The target is a TY-Chap central domain-containing protein from an unclassified actinomycete, and the sequence used here may be just one domain of it. The binding site lies mostly on β-strands, where acidic side chains mingle with hydrophobic ones, and extends into the neighbouring loops.

Target sequence: MTLIPNLVEQIPGRVLELGVEELRESLREILFNLDSAVEDLADGTMRIAYNNTAVFVDVGAQALGESIVRTLVTIASPVLREVVISSPLCEWIATNGWRYVFGHVTLDAFMGIGEIEFQHRLLGEHLEADEFEASVLAVVGTADQLVETLQARFGGLRYTD

The starting binder, an 84-residue miniprotein: SELEELKEEMLEFLEEEFGEYGEVEFVESTNSFVSYLEDKEIAEDLVEAGEEEYEDEALELGYRPVLHVRPRYGKYRARVHIIN

The two are predicted to dock like this:
Amino acid sequence: MTLIPNLVEQIPGRVLELGVEELRESLREILFNLDSAVEDLADGTMRIAYNNTAVFVDVGAQALGESIVRTLVTIASPVLREVVISSPLCEWIATNGWRYVFGHVTLDAFMGIGEIEFQHRLLGEHLEADEFEASVLAVVGTADQLVETLQARFGGLRYTD
Amino acid sequence: SELEELKEEMLEFLEEEFGEYGEVEFVESTNSFVSYLEDKEIAEDLVEAGEEEYEDEALELGYRPVLHVRPRYGKYRARVHIIN
């Protein structure tokens, strides 16, 4: 697929009618089967706690070109917060953060203070339950493994701290 | 020191005024007062109160508070970052 679709026509039918709300309800049922303690946050994000982290699932609409809107599912788990930005940290992320089968490491930095997450995104219109479930487990599992490793090297606080 | 006393006074004040809405923590490594609050307006009030009460004292010591509020993990992170 090109990065900027030329001559992309409106896709008619059921795909364009799939609502963010209907998808969120479907995904919530899957999350509930994984963990009955799943929480709905005030902004509609869904959360499951796990060891030294949590997994957050958000469903939204995303424009893909001029006339195409698709649902986007974002699965994210915090790794560290209150991390002082350093060259070794940036080098680690640039050289290692992309080497996962599902997801990638992100660094969100303001004024020298960073937050590290592990996240993965999926298109929602044809998302199968098995793919979603595998993605959730991969994201939260990977983030949980990274917490101890990265904190030992770069400091910062855990989500659960 | 005078800076450590200022930090203790700021923490005590912010906890007294806002602690019922969420724990206020001072993070030494990032030199910041941090709190995660459910209500955006309260998070904004926290950072404004920190500035209004202590900006002059901080400036006399050569420090400036920098204020941040942003949505984070279903809450709003309020930050008063003390920079030199």

Every structure and change in binding described here is a computational prediction, with no experiment behind it. Each mutant is built on, and compared with, the best binder so far, called the working design. Substitutions are always in the binder.

## Mutant 1

Glutamine in place of Glu25, arginine in place of both Val27 and Ser32, and isoleucine in place of Arg79 give a mutant that ranks far worse than the start. In the starting complex, Glu25 and Arg79 form salt bridges with the target's Arg81 and Glu82 respectively, while Val27 rests against target Glu82 and Leu157. Removing both charge pairs may be costly, but the mutant cannot be placed reliably on the target, and no single substitution can be blamed.

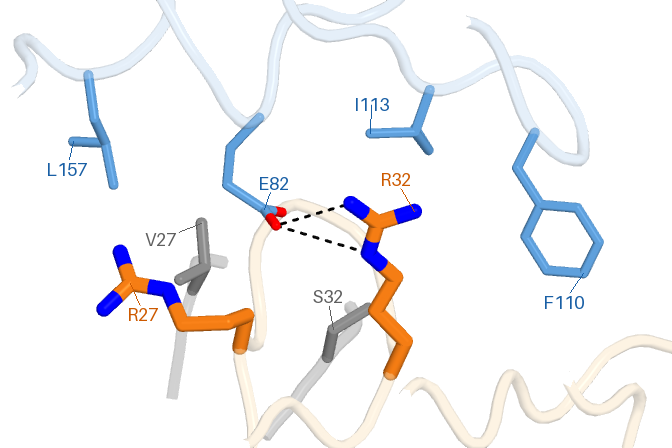
Arginine in place of Val27 and Ser32, shown with Glu82, Phe110, Ile113 and Leu157; old side chains are gray, new ones orange and target residues blue. Dashes in these pictures mark polar contacts in a single prediction; the discussion ignores those that don't recur across predictions.

## Mutant 2

With tryptophan in place of Tyr36, serine in place of Val66, lysine in place of Arg72 and valine in place of Arg79, the binder scores far below the start. Tyr36 originally lies against the target's Arg81, and Arg72 pairs with target Glu115 and Glu117. Lysine keeps that positive charge, whereas valine at 79 cannot pair with target Glu82. The predicted complex is again too uncertain to read new contacts from.

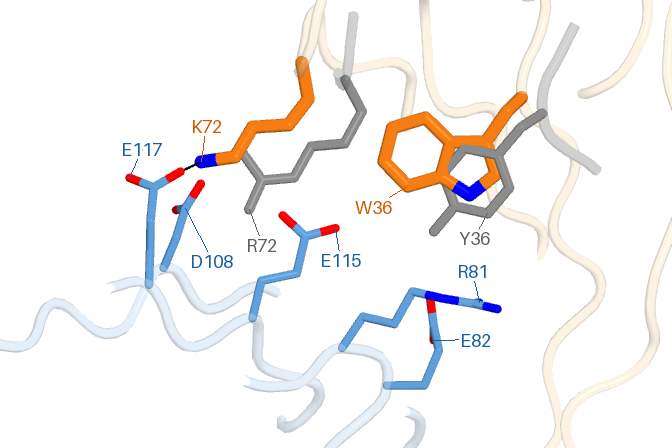
Lysine in place of Arg72 and tryptophan in place of Tyr36, with target Arg81, Glu82, Asp108, Glu115 and Glu117.

## Mutant 3

Glutamine in place of His68, on the third strand, ranks far better. The histidine has no consistent partner, but glutamine lies against the target's Phe110, and binder Arg79 now reaches that ring too. A flexible, neutral side chain may fit beside the phenylalanine more easily than a rigid imidazole. This becomes the working design.

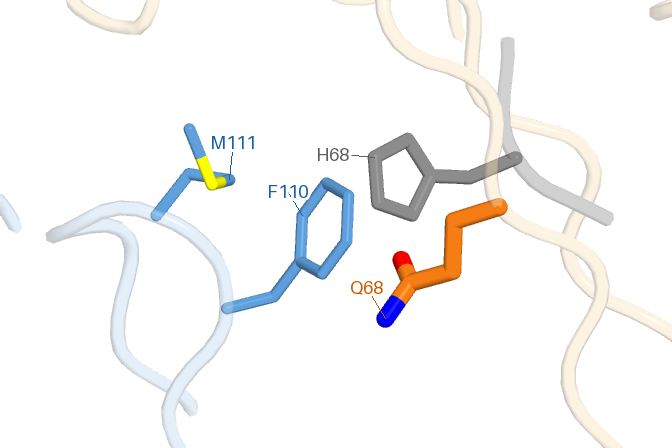
Glutamine in place of His68, with target Phe110 and Met111.

## Mutant 4

Tryptophan in place of Glu25 scores below the working design. The first-strand glutamate pairs with the target's Arg81, while the indole settles against target Asp161 instead. That contact apparently does not repay the lost salt bridge, so Glu25 stays.

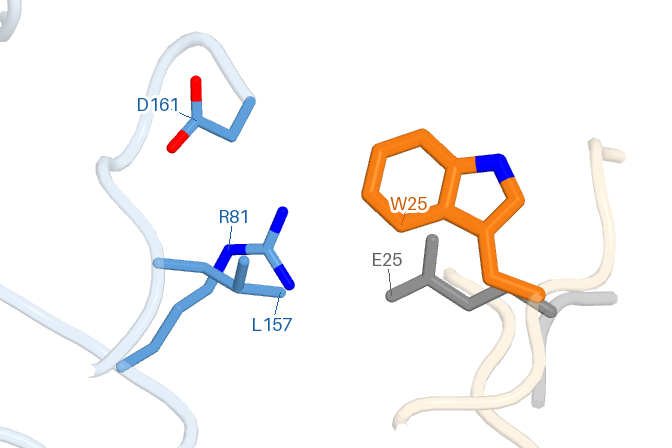
Tryptophan in place of Glu25, with target Arg81, Leu157 and Asp161.

## Mutant 5

This mutant has alanine in place of Ser29, phenylalanine in place of Leu46, lysine in place of Arg70 and valine in place of Ile83, and it ranks better. Lys70 preserves the salt bridge to the target's Asp108. Ala29 and Val83 only graze target Val84 and Met111 respectively, and position 46, in the second helix, stays out of the interface. These contacts do not explain the gain or single out its source. All four substitutions are carried forward.

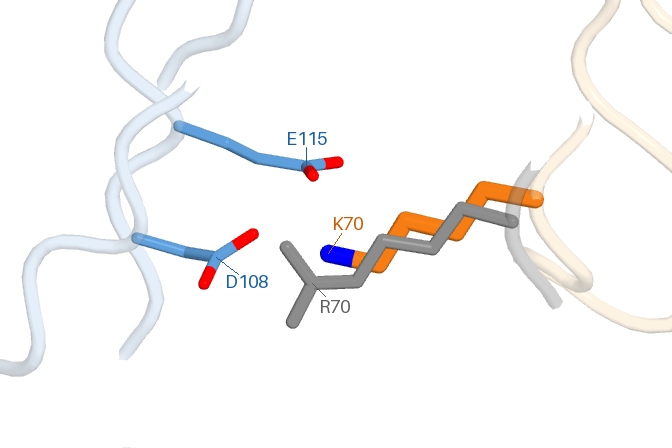
Lysine in place of Arg70, with target Asp108 and Glu115.

## Mutant 6

Lysine in place of Arg79 ranks far worse. This fourth-strand arginine both pairs with the target's Glu82 and lies against target Phe110 and Ile113. Lysine keeps the salt bridge but loses the packing, and binder His81 lets go of target Met111. Charge alone seems insufficient here; arginine's broad, flat tip probably helps cover the hydrophobic patch.

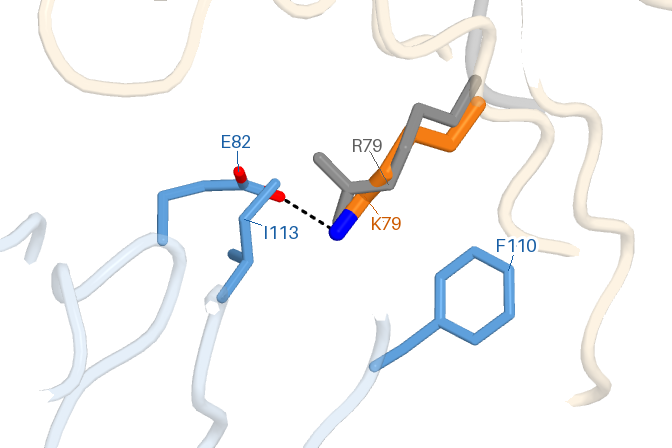
Lysine in place of Arg79, with target Glu82, Phe110 and Ile113.

## Mutant 7

Arginine in place of Val34, aspartate in place of Tyr36, phenylalanine in place of Tyr73 and glutamine in place of Arg77 together score far below the working design. The target's Glu115 normally accepts a hydrogen bond from Tyr73 and pairs with Arg77. The new residues lack the hydroxyl and the charge for this, and the ring against target Arg81 is gone too. With no trustworthy binding geometry, these remain possible causes only.

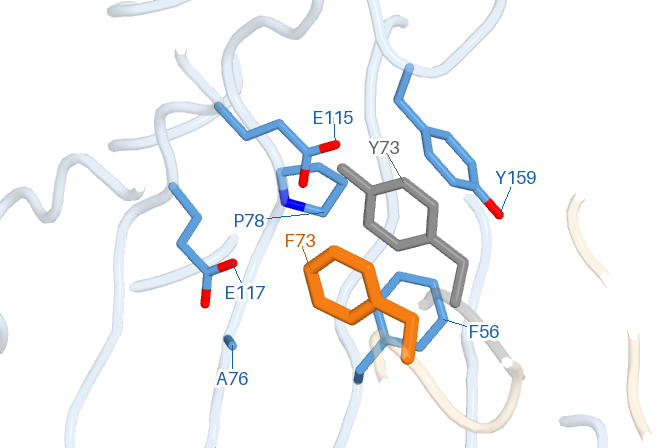
Phenylalanine in place of Tyr73, with target Phe56, Pro78, Glu115, Glu117 and Tyr159.

## Mutant 8

Putting leucine in place of Ala29 makes the binder rank worse. The loop alanine just brushes the target's Val84, whereas leucine meets target Gly156. The contacts show no clear cause, though this loop may accommodate a small side chain more comfortably.

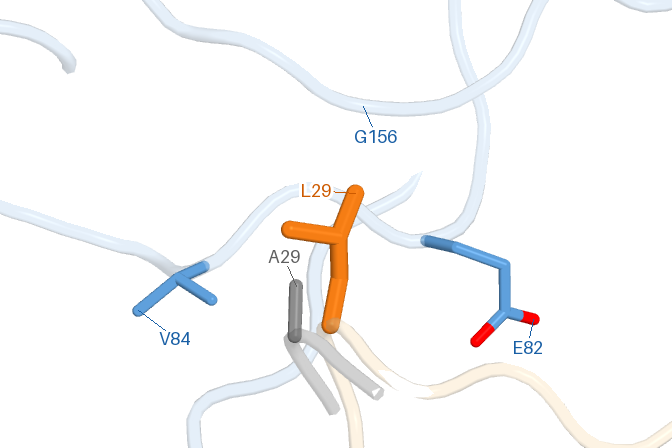
Leucine in place of Ala29, with target Glu82, Val84 and Gly156.

## Mutant 9

Aspartate in place of Thr30, leucine in place of Val34, tyrosine in place of Arg72 and asparagine in place of Arg79 rank far worse as a set. Thr30 hydrogen-bonds to the target's Glu82, but aspartate brings a second negative charge close to it. Tyr72 packs without the old salt bridges, Asn79 finds no stable partner, and binder Glu25 and Val27 lose their contacts. New interactions, including binder Tyr36 bonding to target Glu82, apparently cannot offset the poorer charge match.

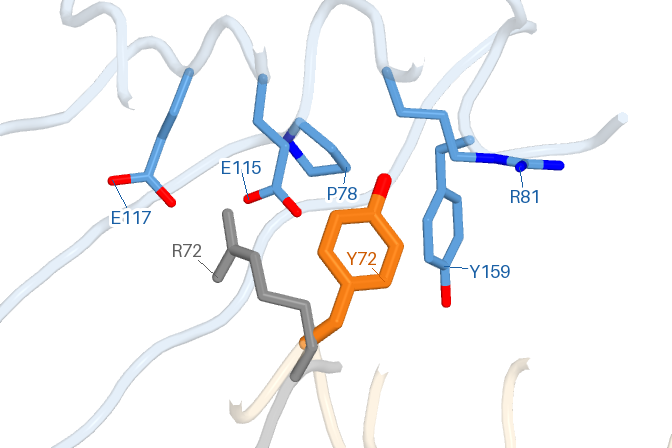
Tyrosine in place of Arg72, with target Pro78, Arg81, Glu115, Glu117 and Tyr159.

## Mutant 10

Phenylalanine in place of Tyr36, glutamine in place of Arg72, tryptophan in place of Tyr73 and leucine in place of Arg79 score about level with the working design. Both arginines' salt bridges vanish, as does the hydrogen bond from binder Thr30. However, Leu79 still covers the target's Phe110 and Ile113, and binder Arg77 takes over pairing with target Glu82. Trp73 keeps the tyrosine's packing, adds target Arg81 and hydrogen-bonds to target Glu117. Gains and losses seem to balance, so neither arginine is indispensable in this combination. The working design is unchanged.

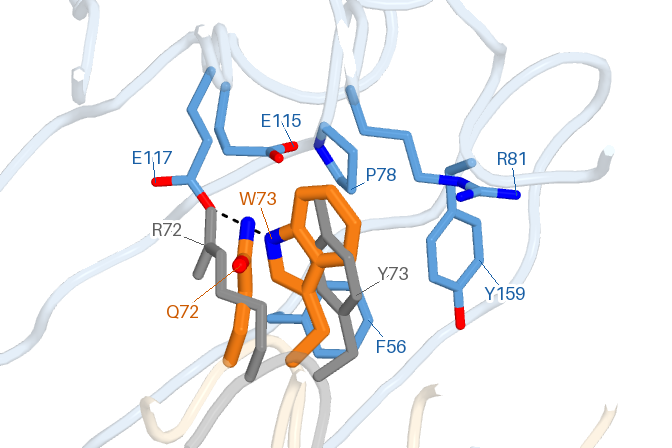
Tryptophan in place of Tyr73 and glutamine in place of Arg72, with target Phe56, Pro78, Arg81, Glu115, Glu117 and Tyr159.

## Mutant 11

On its own, phenylalanine in place of Arg79 scores far below the working design. The ring still touches the target's Phe110 and Ile113, but target Glu82 loses both its salt bridge from position 79 and its hydrogen bond from binder Thr30. Binder Arg77 steps in, as in mutant 10, so that exchange alone is no rescue. The ring may fit less well than leucine, or the other substitutions in mutant 10 may have compensated.

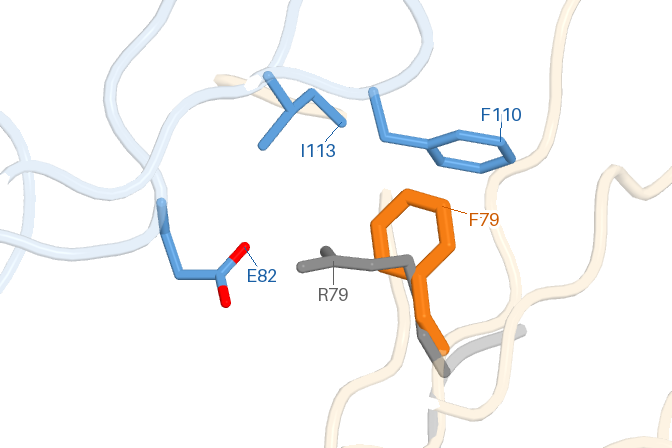
Phenylalanine in place of Arg79, with target Glu82, Phe110 and Ile113.

## Mutant 12

The binder ranks worse with threonine in place of Glu25, phenylalanine in place of Tyr36, lysine in place of Leu67 and glutamine in place of Val83. Phe36 still lies against the target's Arg81, and positions 67 and 83 remain marginal. The clearest loss is the salt bridge from Glu25, which echoes mutant 4, although it is not isolated here.

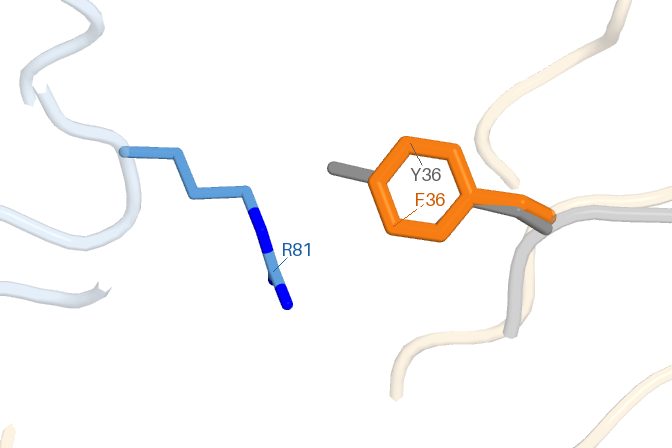
Phenylalanine in place of Tyr36, with target Arg81.

## Mutant 13

Leucine in place of Val66 scores below the working design. By now this third-strand valine packs against the target's Phe110. Leucine contacts target Met111 instead, and binder His81 loses its hold on that methionine, suggesting that the longer side chain displaces a useful neighbour.

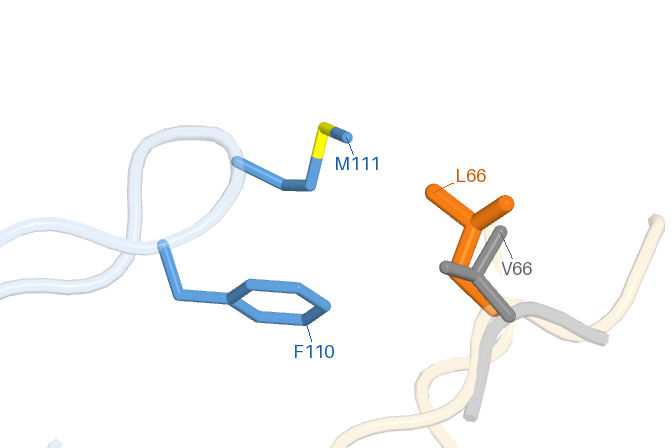
Leucine in place of Val66, with target Phe110 and Met111.

## Mutant 14

A mutant with threonine in place of Tyr73 ranks far worse. From its loop, tyrosine nestles against the target's Phe56, Pro78 and Tyr159 and hydrogen-bonds to target Glu115. Threonine retains only Phe56. It also has a hydroxyl, but is probably too short to fill the space or reach the glutamate.

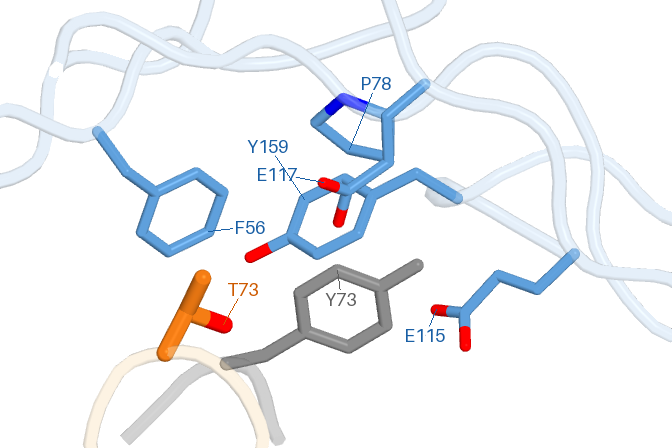
Threonine in place of Tyr73, with target Phe56, Pro78, Glu115, Glu117 and Tyr159.

## Mutant 15

Leucine in place of Gly74 falls far below the working design in score. Glycine skims the target's Leu41 and Asp43; leucine presses against both, and binder Tyr73 shifts its hydrogen bond from target Glu115 to Glu117. Extra contact need not help: the loop may depend on glycine's backbone freedom, or simply lack room.

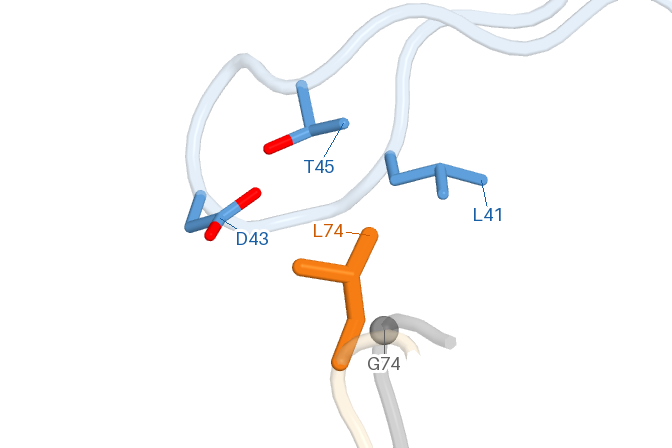
Leucine in place of Gly74, with target Leu41, Asp43 and Thr45.

## Mutant 16

Histidine in place of Gln68, restoring the original residue, ranks worse. This time histidine also touches the target's Phe110, so merely making that contact cannot explain glutamine's advantage. Binder Tyr73 loses its hydrogen bond to target Glu115, which gains a salt bridge from binder Lys70. The cause is unclear, but glutamine is preferred in both backgrounds.

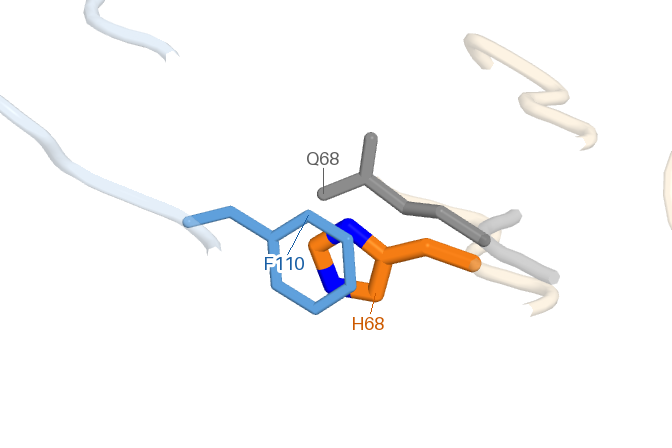
Histidine in place of Gln68, with target Phe110.

## The final design

The best design is mutant 5, which carries Ala29, Phe46, Gln68, Lys70 and Val83. It ranks far better than the start, and its interface is predicted with confidence.

Final sequence: SELEELKEEMLEFLEEEFGEYGEVEFVEATNSFVSYLEDKEIAEDFVEAGEEEYEDEALELGYRPVLQVKPRYGKYRARVHIVN

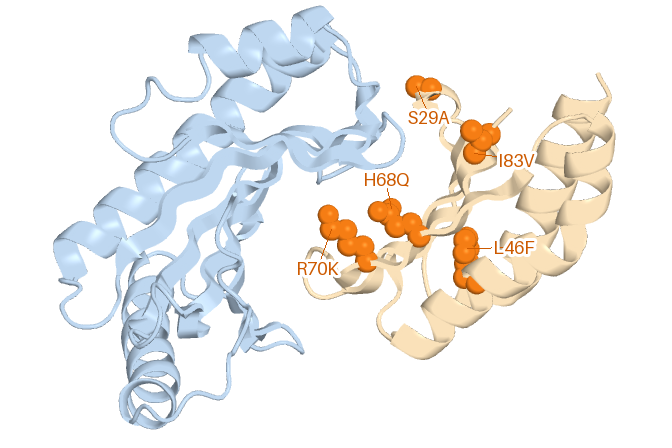
The whole final complex, with the target pale blue, the binder pale orange and side chains that differ from the start as orange spheres.

## What this target wants

The predictions favor a binder that matches the site's charges while covering its hydrophobic patches. Binder Lys70, Arg72, Arg77 and Arg79 meet the target's Asp108, Glu115, Glu117 and Glu82, with binder Thr30 adding a hydrogen bond to the last. The target's Arg81 is best served by an acid at binder position 25, and has an aromatic ring beside it at 36.

Around the target's Phe110, Met111 and Ile113, the preferred set is binder Val66, Gln68, Arg79 and His81. Arginine at 79 supplies both charge and packing, and leucine holds level there only as part of a wider change. Binder position 73 appears to need a large aromatic residue that can donate a hydrogen bond, followed by glycine at 74.

The predictions argue against leucine at binder positions 29, 66 and 74, histidine at 68, a lone swap to lysine or phenylalanine at 79, and a small side chain at 73. Placing an acid beside the target's Glu82 probably hurts as well.